# Antibody Fv variants against the hydrogenase assembly protein HypC

The starting design was an antibody Fv modelled against the hydrogenase assembly protein HypC, with its heavy chain (HC) and light chain (LC) lying across a set of target strands and adjoining loops. All structures and outcomes described here were computed by a predictive model, not measured, and real binding may differ.

Target sequence: MCLGIPVKVVEIKGKQGIGDIGGVRREVDLRFLEDVKVGDYVILHAGFAIQKLNEEEAKETLSFLEKMNM

Starting design: VH: QVQLVQSGAEVKKPGASVKVSCKASGYTFTDHVMNWMRQAPGQGLEWMGYIPPFFGKTTYADKFQGRVTFTLDTSISTAYMELSRLRSDDTAVYYCARENVGSRAFDYWGQGTLVTVSS VL: DVVMTQSPLSLPVTLGQPASISCRSSQSLLLINGDYDLHWYLQKPGQSPQLLIYLASNRASGVPDRFSGSGSGTDFTLKISRVEAEDVGVYYCMQNLFEEATFGQGTKLEIK

This is the structural model for those sequences.
């Protein structure tokens, strides 16, 4: 099971993005992914987006983290 | 203490390749982006690209696309830059530098590796 | 490509006097969080570059407080309140917001 925290990308400028987790905004660096768009879900590591998820994968990951008290 | 130690100076002929190493210590290697720069004699700094410490897109500056390759060996915390089809205007000091995640600045630099390309 | 333009390119300064270096970018360096993706480096003679200022105005660890950075948008300034002999070298601004990081041409600071 993936341990990364999925965030929804809500803004993009250059390599910088803003992700949203339940209404909380966080900086993300998007430089390592291709063709990220607003609305995509991504997994973070050390402030970098390292993987895109589809909406189903993101929901599944978030549900798992909630059960682990995360 | 963060330290980046690069391989020694090299002399190459036109058409050859060079591979420069950059051994990192004092930090979690896989948490930081490694950048490569060069500086021709008497000239300014030129960015060559970066490599992710994990899966992801390696990015090369357009000028070097097709001639430069970045690799990592995470088991020994070492980054590599290989430049092929060398020509005399590739004579420069080559630097690795660690990118700070929060600031996006290059906070630690290697000592530099002089590569001389001459016939 | 973002073009970074420094002025002056050569800066002779009397020891103990202030110095000022300008950096202008071809695009705004404003980050979404309100910081500016503009950094300053010093390369002393015979040495590797070292970070002086990050995100326009923050001094890196160990950098004396006579160095300060300011600016916004596309216009940035590095100031040295009183130049010392150890400040000799070439100063570079850099942006790392867009796909290709780019440096200014460098400003060579010398004691006259």
């Amino acid at each position: 099971m993936c341990l990364g925290i999925p965030v929804k990308v809500v803004e993009i400028k250059g390599k910088q993005g803003i992700g949203d987790i339940g209404g909380v905004r966080r900086e993300v660096d998007l430089r390592f992914l291709e063709d990220v768009k607003v609305g995509d879900y991504v997994i973070l590591h050390a402030g970098f987006a390292i993987q895109k998820l589809n909406e189903e994968e993101a929901k599944e990951t978030l549900s798992f983290l909630e059960k682990m008290n995360m | 203490q963060v330290q980046l130690v690069q391989s020694g100076a090299e002399v190459k002929k036109p058409g050859a390749s060079v591979k420069v190493s950059c051994k990192a210590s004092g930090y979690t290697f896989t948490d930081h982006v490694m950048n490569w720069m060069r500086q021709a004699p008497g000239q300014g700094l030129e960015w060559m690209g970066y490599i992710p410490p994990f899966f992801g897109k390696t990015t090369y500056a357009d000028k070097f696309q097709g001639r430069v390759t970045f690799t990592l060996d995470t088991s020994i915390s070492t980054a590599y830059m290989e430049l092929s089809r060398l020509r005399s205007d590739d004579t420069a000091v080559y630097y690795c530098a660690r990118e700070n995640v929060g600031s996006r600045a290059f906070d630690y630099w290697g000592q530099g590796t002089l590569v001389t390309v001459s016939s | 490509d973002v073009v970074m333009t420094q002025s002056p390119l050569s800066l002779p300064v009397t020891l103990g006097q202030p110095a000022s270096i300008s950096c202008r970018s071809s695009q705004s360096l404003l980050l979404i969080n309100g910081d500016y993706d503009l950094h300053w480096y010093l390369q002393k003679p015979g040495q590797s570059p070292q970070l002086l200022i990050y995100l326009a105005s923050n001094r890196a660890s160990g950098v004396p407080d006579r160095f300060s950075g300011s600016g916004s948008g596309t216009d940035f300034t590095l100031k040295i309140s009183r130049v010392e002999a150890e400040d000799v070298g070439v100063y570079y601004c850099m942006q790392n917001l867009f796909e290709e990081a780019t440096f200014g041409q460098g400003t060579k600071l010398e004691i006259k």

Residues are numbered sequentially along each chain, not by an antibody scheme. Binder residues carry HC or LC, and all others belong to HypC.

HC Val33, HC Tyr50, HC Pro52, HC Phe54 and HC Val101 covered a hydrophobic patch formed by target Phe32, Phe48 and Ile50. At its edges, HC Asp31 hydrogen-bonded to His45, and HC Lys57 made a main-chain hydrogen bond with Phe32. In CDR-H3, HC Glu99 formed a salt bridge with Arg31 and HC Arg104 with Asp29, although each also lay near the target residue of its own charge. The light chain held the strands, where LC Ile32 nestled among Glu11 to Lys13 and Gln16 to Ile18, while CDR-L3 hydrogen-bonded to Lys15. Each variant was made from the best design so far, called the parent, and compared with it.

1. HC Y50W with HC K57Y ranked about the same as the parent. The tryptophan kept the tyrosine's contacts with Arg31 and Phe32 but not with Lys15. HC Tyr57 hydrogen-bonded to Glu34 and gave up the lysine's hold on Phe32. Elsewhere, HC Arg104 gained a salt bridge with Glu27, while hydrogen bonds to His45 and Glu27 disappeared. Gains and losses may have balanced, and neither swap was kept.

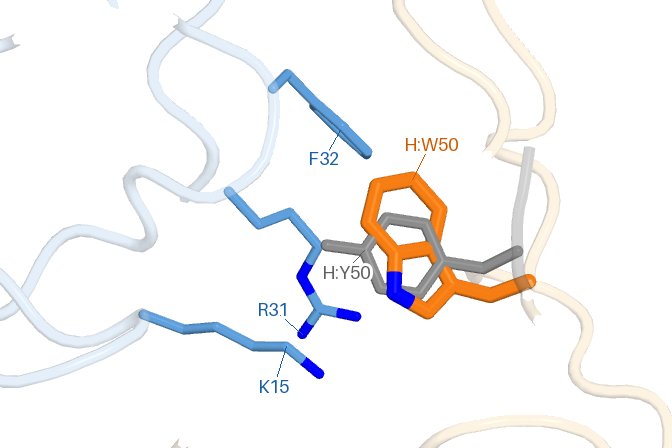
HC Y50W near target Lys15, Arg31 and Phe32, with the old side chain in gray, the new one in orange and target residues in blue. Throughout, dashed lines are the polar contacts of just the one model drawn; the text counts only contacts that most of the models share.

2. HC Y50S with HC F55L left predicted binding essentially unchanged. The small serine only grazed Phe32, losing the tyrosine's reach to Lys15 and Arg31, and HC Lys57 also came away from Phe32. HC Leu55, however, settled against Phe32 and Ile50, where the phenylalanine had only skimmed Ile50. One swap may have offset the other, and the parent stayed in place.

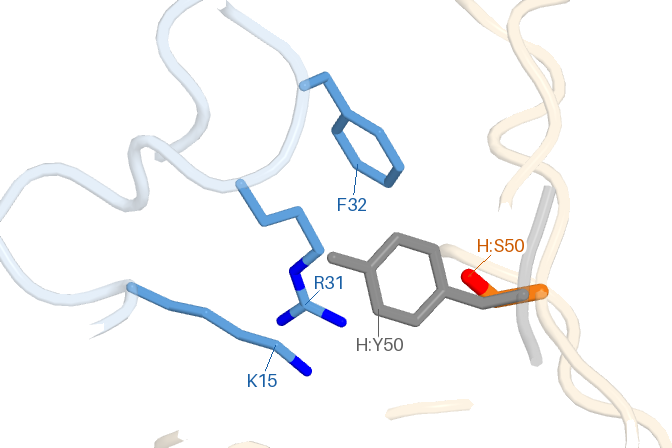
HC Y50S beside target Lys15, Arg31 and Phe32.

3. HC D31N came out level with the parent in the prediction and was not adopted. Replacing the carboxylate with a neutral amide removed the hydrogen bond to His45 and left this CDR-H1 residue without a consistent partner. That bond therefore seemed to contribute little in the starting design.

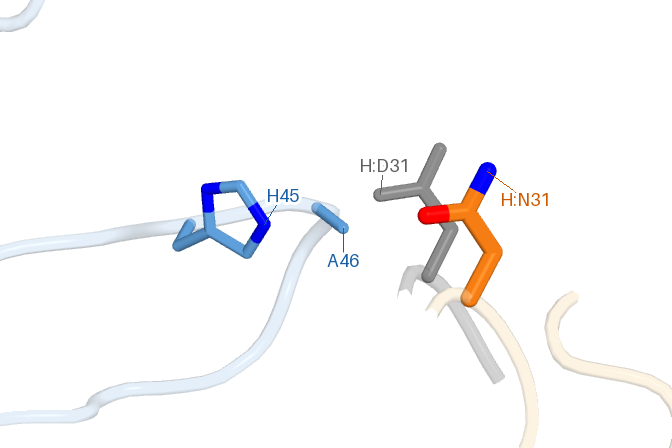
HC D31N with target His45 and Ala46.

4. LC L30V made no appreciable difference to the ranking and was set aside. Leucine and valine both hydrogen-bonded to Lys13 through the binder's backbone, which probably explains why a shorter side chain was tolerated at this CDR-L1 position.

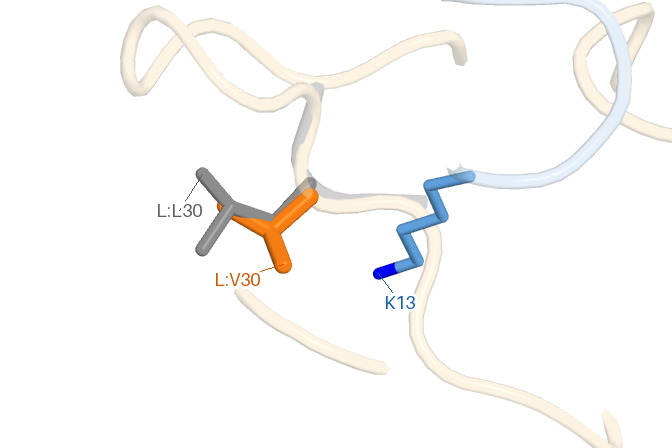
LC L30V next to target Lys13.

5. HC E99K with HC R104W was far less likely to bind, by the model. The parent had salt bridges from these positions to Arg31 and Asp29, but the variant could not be placed reliably on the target, so its contacts were unknown. A lysine facing Arg31 would plausibly turn attraction into repulsion, and tryptophan added bulk, but the two effects could not be separated.

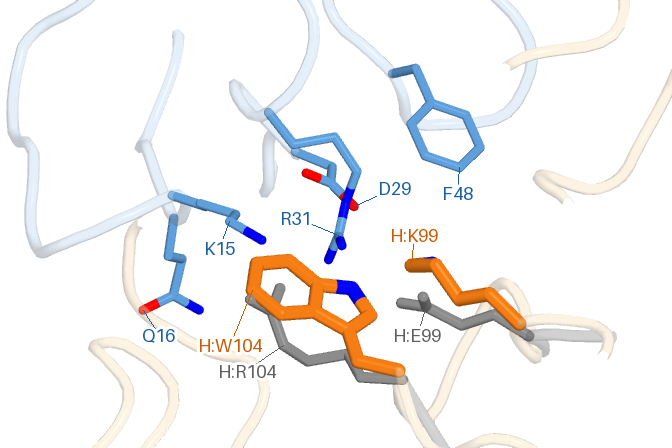
HC E99K and HC R104W with target Lys15, Gln16, Asp29, Arg31 and Phe48.

6. HC R104Y ranked better and became the parent. The arginine had paired with Asp29 at the price of lying close to Arg31, whereas the tyrosine made only light contact with these residues and with Lys15 and Gln16. HC Lys57 gained a salt bridge with Glu34, although HC Asp31 lost His45 and HC Val101 lost Phe48. Removing a positive charge beside Arg31 may have been worth more than the bridge to Asp29.

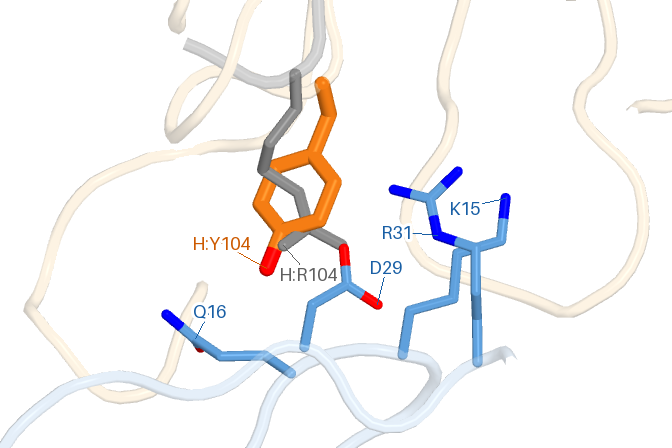
HC R104Y among target Lys15, Gln16, Asp29 and Arg31.

7. With LC N96W, predicted binding was much like that of the new parent. In CDR-L3, the tryptophan preserved the backbone hydrogen bond to Lys15 but lost the one made by the asparagine side chain. Hydrogen bonds formed between CDR-H1 and His45, while some packing against Lys13, Lys15 and Glu34 fell away. The asparagine side chain appeared dispensable, but the swap was not carried forward.

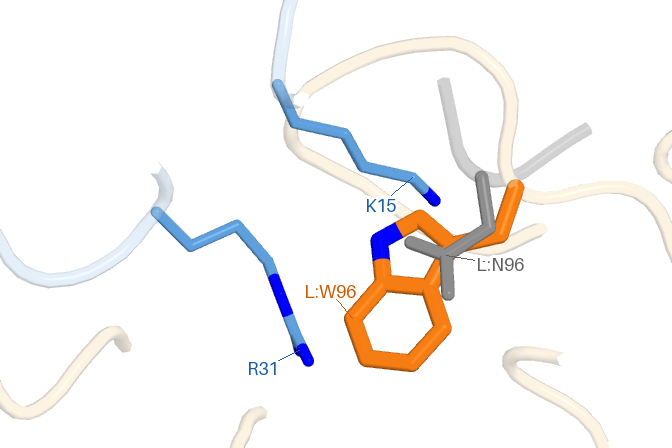
LC N96W near target Lys15 and Arg31.

8. LC S28E also ranked alongside the parent, which was retained. Both serine and glutamate lay at the fringe of the interface, just brushing Lys13. The added negative charge formed no salt bridge with that lysine, suggesting that an opposite charge nearby was not enough to help.

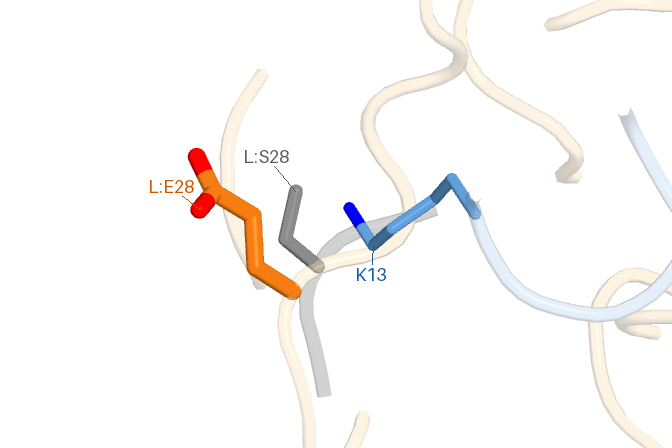
LC S28E beside target Lys13.

9. LC S28Y with LC L31S came out behind in the prediction. The tyrosine found no lasting contact, and LC Ser31 only brushed Lys13 and Gln16, where the leucine had rested firmly against Gln16. LC Leu97 also lost its contact with Lys13 and its main-chain hydrogen bond with Lys15. A looser light-chain fit was a plausible cause, though neither swap was tested alone.

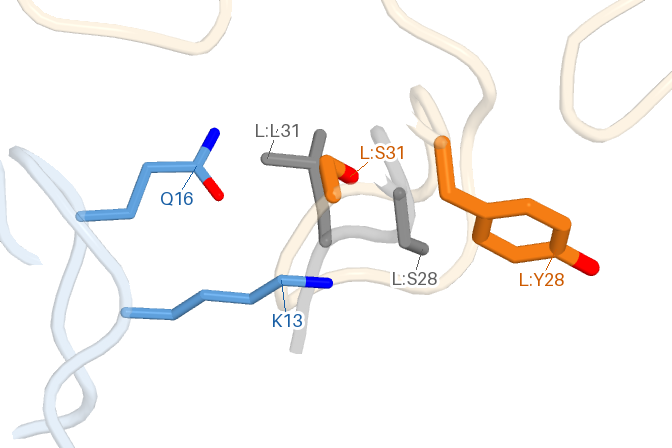
LC S28Y and LC L31S with target Lys13 and Gln16.

10. HC P52F with LC N33I gave stronger predicted binding, and both swaps passed into the parent. In CDR-H2, the proline had touched only Phe32, while the phenylalanine reached Phe32, His45 and Phe48, taking over aromatic contacts from HC Phe54. HC Asp31 engaged His45 and Ala46, and HC Phe55 met Phe32. LC Ile33 stayed against Glu27 without the asparagine's hydrogen bond. A ring would be expected to suit the aromatic patch, but this variant alone could not divide the credit.

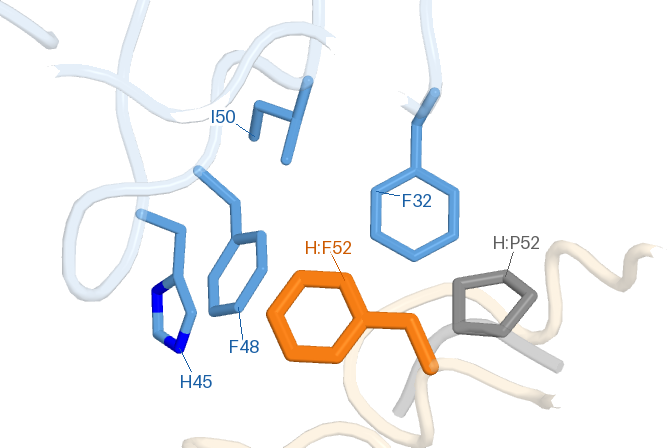
HC P52F with target Phe32, His45, Phe48 and Ile50.

11. HC Y50W, this time alone, ranked worse. As in variant 1, the tryptophan contacted Arg31 and Phe32 but not Lys15, and HC Val33 lost Phe32. The hydrogen bond from HC Lys57 to the Phe32 backbone also disappeared. The larger ring may have disturbed its neighbours around Phe32. Since variant 1 had been neutral, the cost seemed to depend on the surrounding residues.

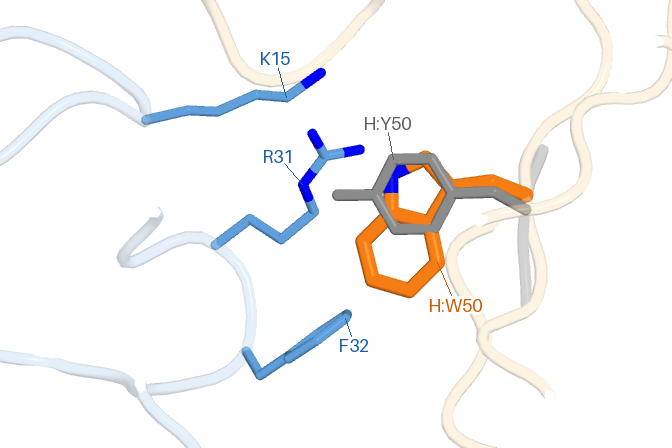
HC Y50W alongside target Lys15, Arg31 and Phe32.

12. HC K57V with LC L31N was about as likely to bind as the parent, by the model, and was not kept. The valine still lay against Phe32 but made no hydrogen bond to its backbone, and the asparagine had only slight contact with Lys13 and Gln16. LC Asn96 lost its bonds to Lys15. New contacts may have compensated: LC Leu97 moved against Gln16, HC Thr30 bonded to His45 and HC Tyr104 bonded to Glu27.

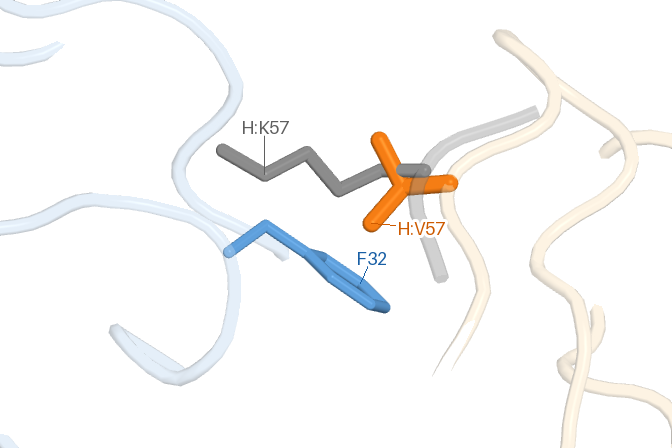
HC K57V next to target Phe32.

13. HC E99V made predicted binding far weaker. Valine could not replace the glutamate's salt bridge with Arg31, and the model found no dependable arrangement for the complex. Because this swap came alone and added no positive charge, it suggested that losing the glutamate could also have been enough to explain variant 5.

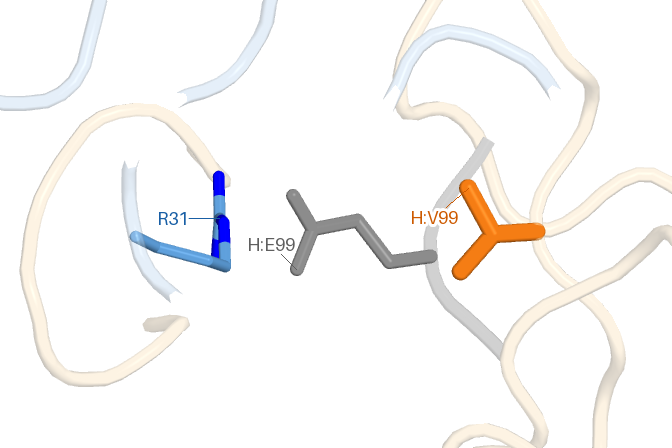
HC E99V with target Arg31.

14. HC F55L came out ahead in the prediction and became the parent. Leucine contacted Phe32 and Ile50 just as phenylalanine had, so the local contacts did not explain the gain. Farther away, HC Thr30 bonded to His45, HC Tyr104 bonded to Glu27 and LC Leu97 met Gln16, while contacts with Lys15 were lost. Similar shifts had brought no benefit in variant 12, however. The smaller side chain may simply have fitted better among the surrounding rings.

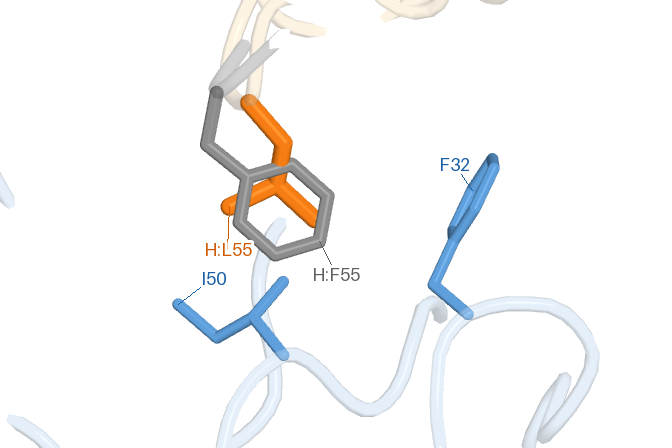
HC F55L beside target Phe32 and Ile50.

15. HC F52P, which restored the starting proline, ranked far worse. The proline kept contact with Phe32 but lost Phe48. HC Phe54 returned to both residues, evidently without making up the difference. This reversal isolated HC Phe52 as important in this parent and suggested that it had contributed to the gain in variant 10.

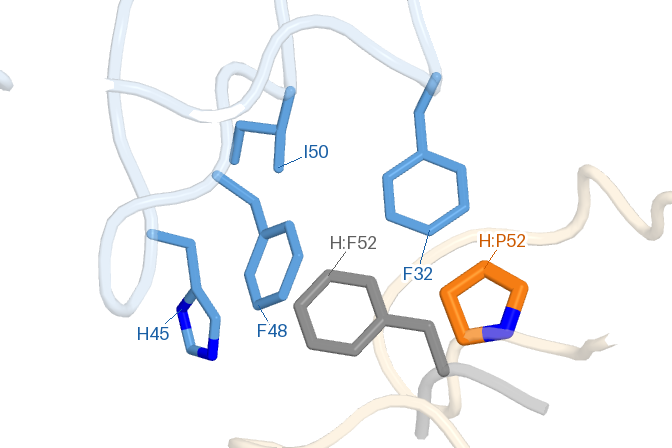
HC F52P with target Phe32, His45, Phe48 and Ile50.

The best design overall was variant 14, carrying HC P52F, HC F55L, HC R104Y and LC N33I. It ranked far better than the starting design, and its interface was predicted with confidence.

Final design: VH: QVQLVQSGAEVKKPGASVKVSCKASGYTFTDHVMNWMRQAPGQGLEWMGYIFPFLGKTTYADKFQGRVTFTLDTSISTAYMELSRLRSDDTAVYYCARENVGSYAFDYWGQGTLVTVSS VL: DVVMTQSPLSLPVTLGQPASISCRSSQSLLLIIGDYDLHWYLQKPGQSPQLLIYLASNRASGVPDRFSGSGSGTDFTLKISRVEAEDVGVYYCMQNLFEEATFGQGTKLEIK

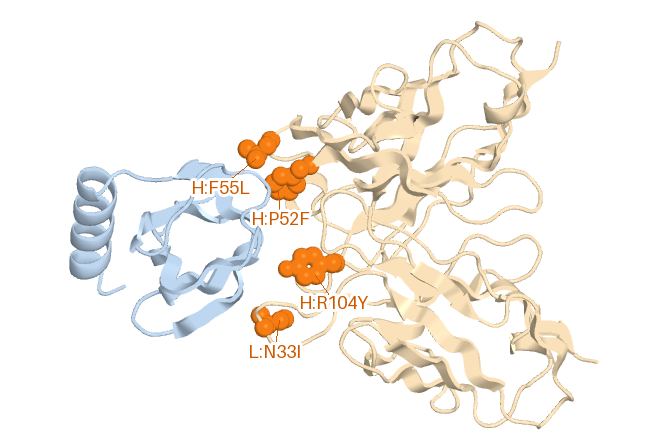
The whole final complex, with HypC in pale blue, the binder in pale orange and the side chains that differ from the start as orange spheres.

Taken together, the predictions favored close hydrophobic cover of Phe32, Phe48 and Ile50, with an aromatic ring at HC position 52 and leucine at HC position 55, supported by HC Val33, HC Tyr50 and HC Phe54. Around Arg31, they favored an acidic partner at HC position 99 and neutral tyrosine over arginine at HC position 104. On the strands, the best design retained LC Leu31 against Gln16 and the broad contact of LC Ile32, although the latter was never varied and the separate value of LC Ile33 remained unknown. Side-chain hydrogen bonds from HC Asp31 and LC Asn96 appeared to matter little. The changes to avoid, by the model, were above all removing HC Glu99 or replacing HC Phe52 with proline, followed by placing tryptophan at HC position 50 alongside HC Phe52, and combining LC S28Y with LC L31S.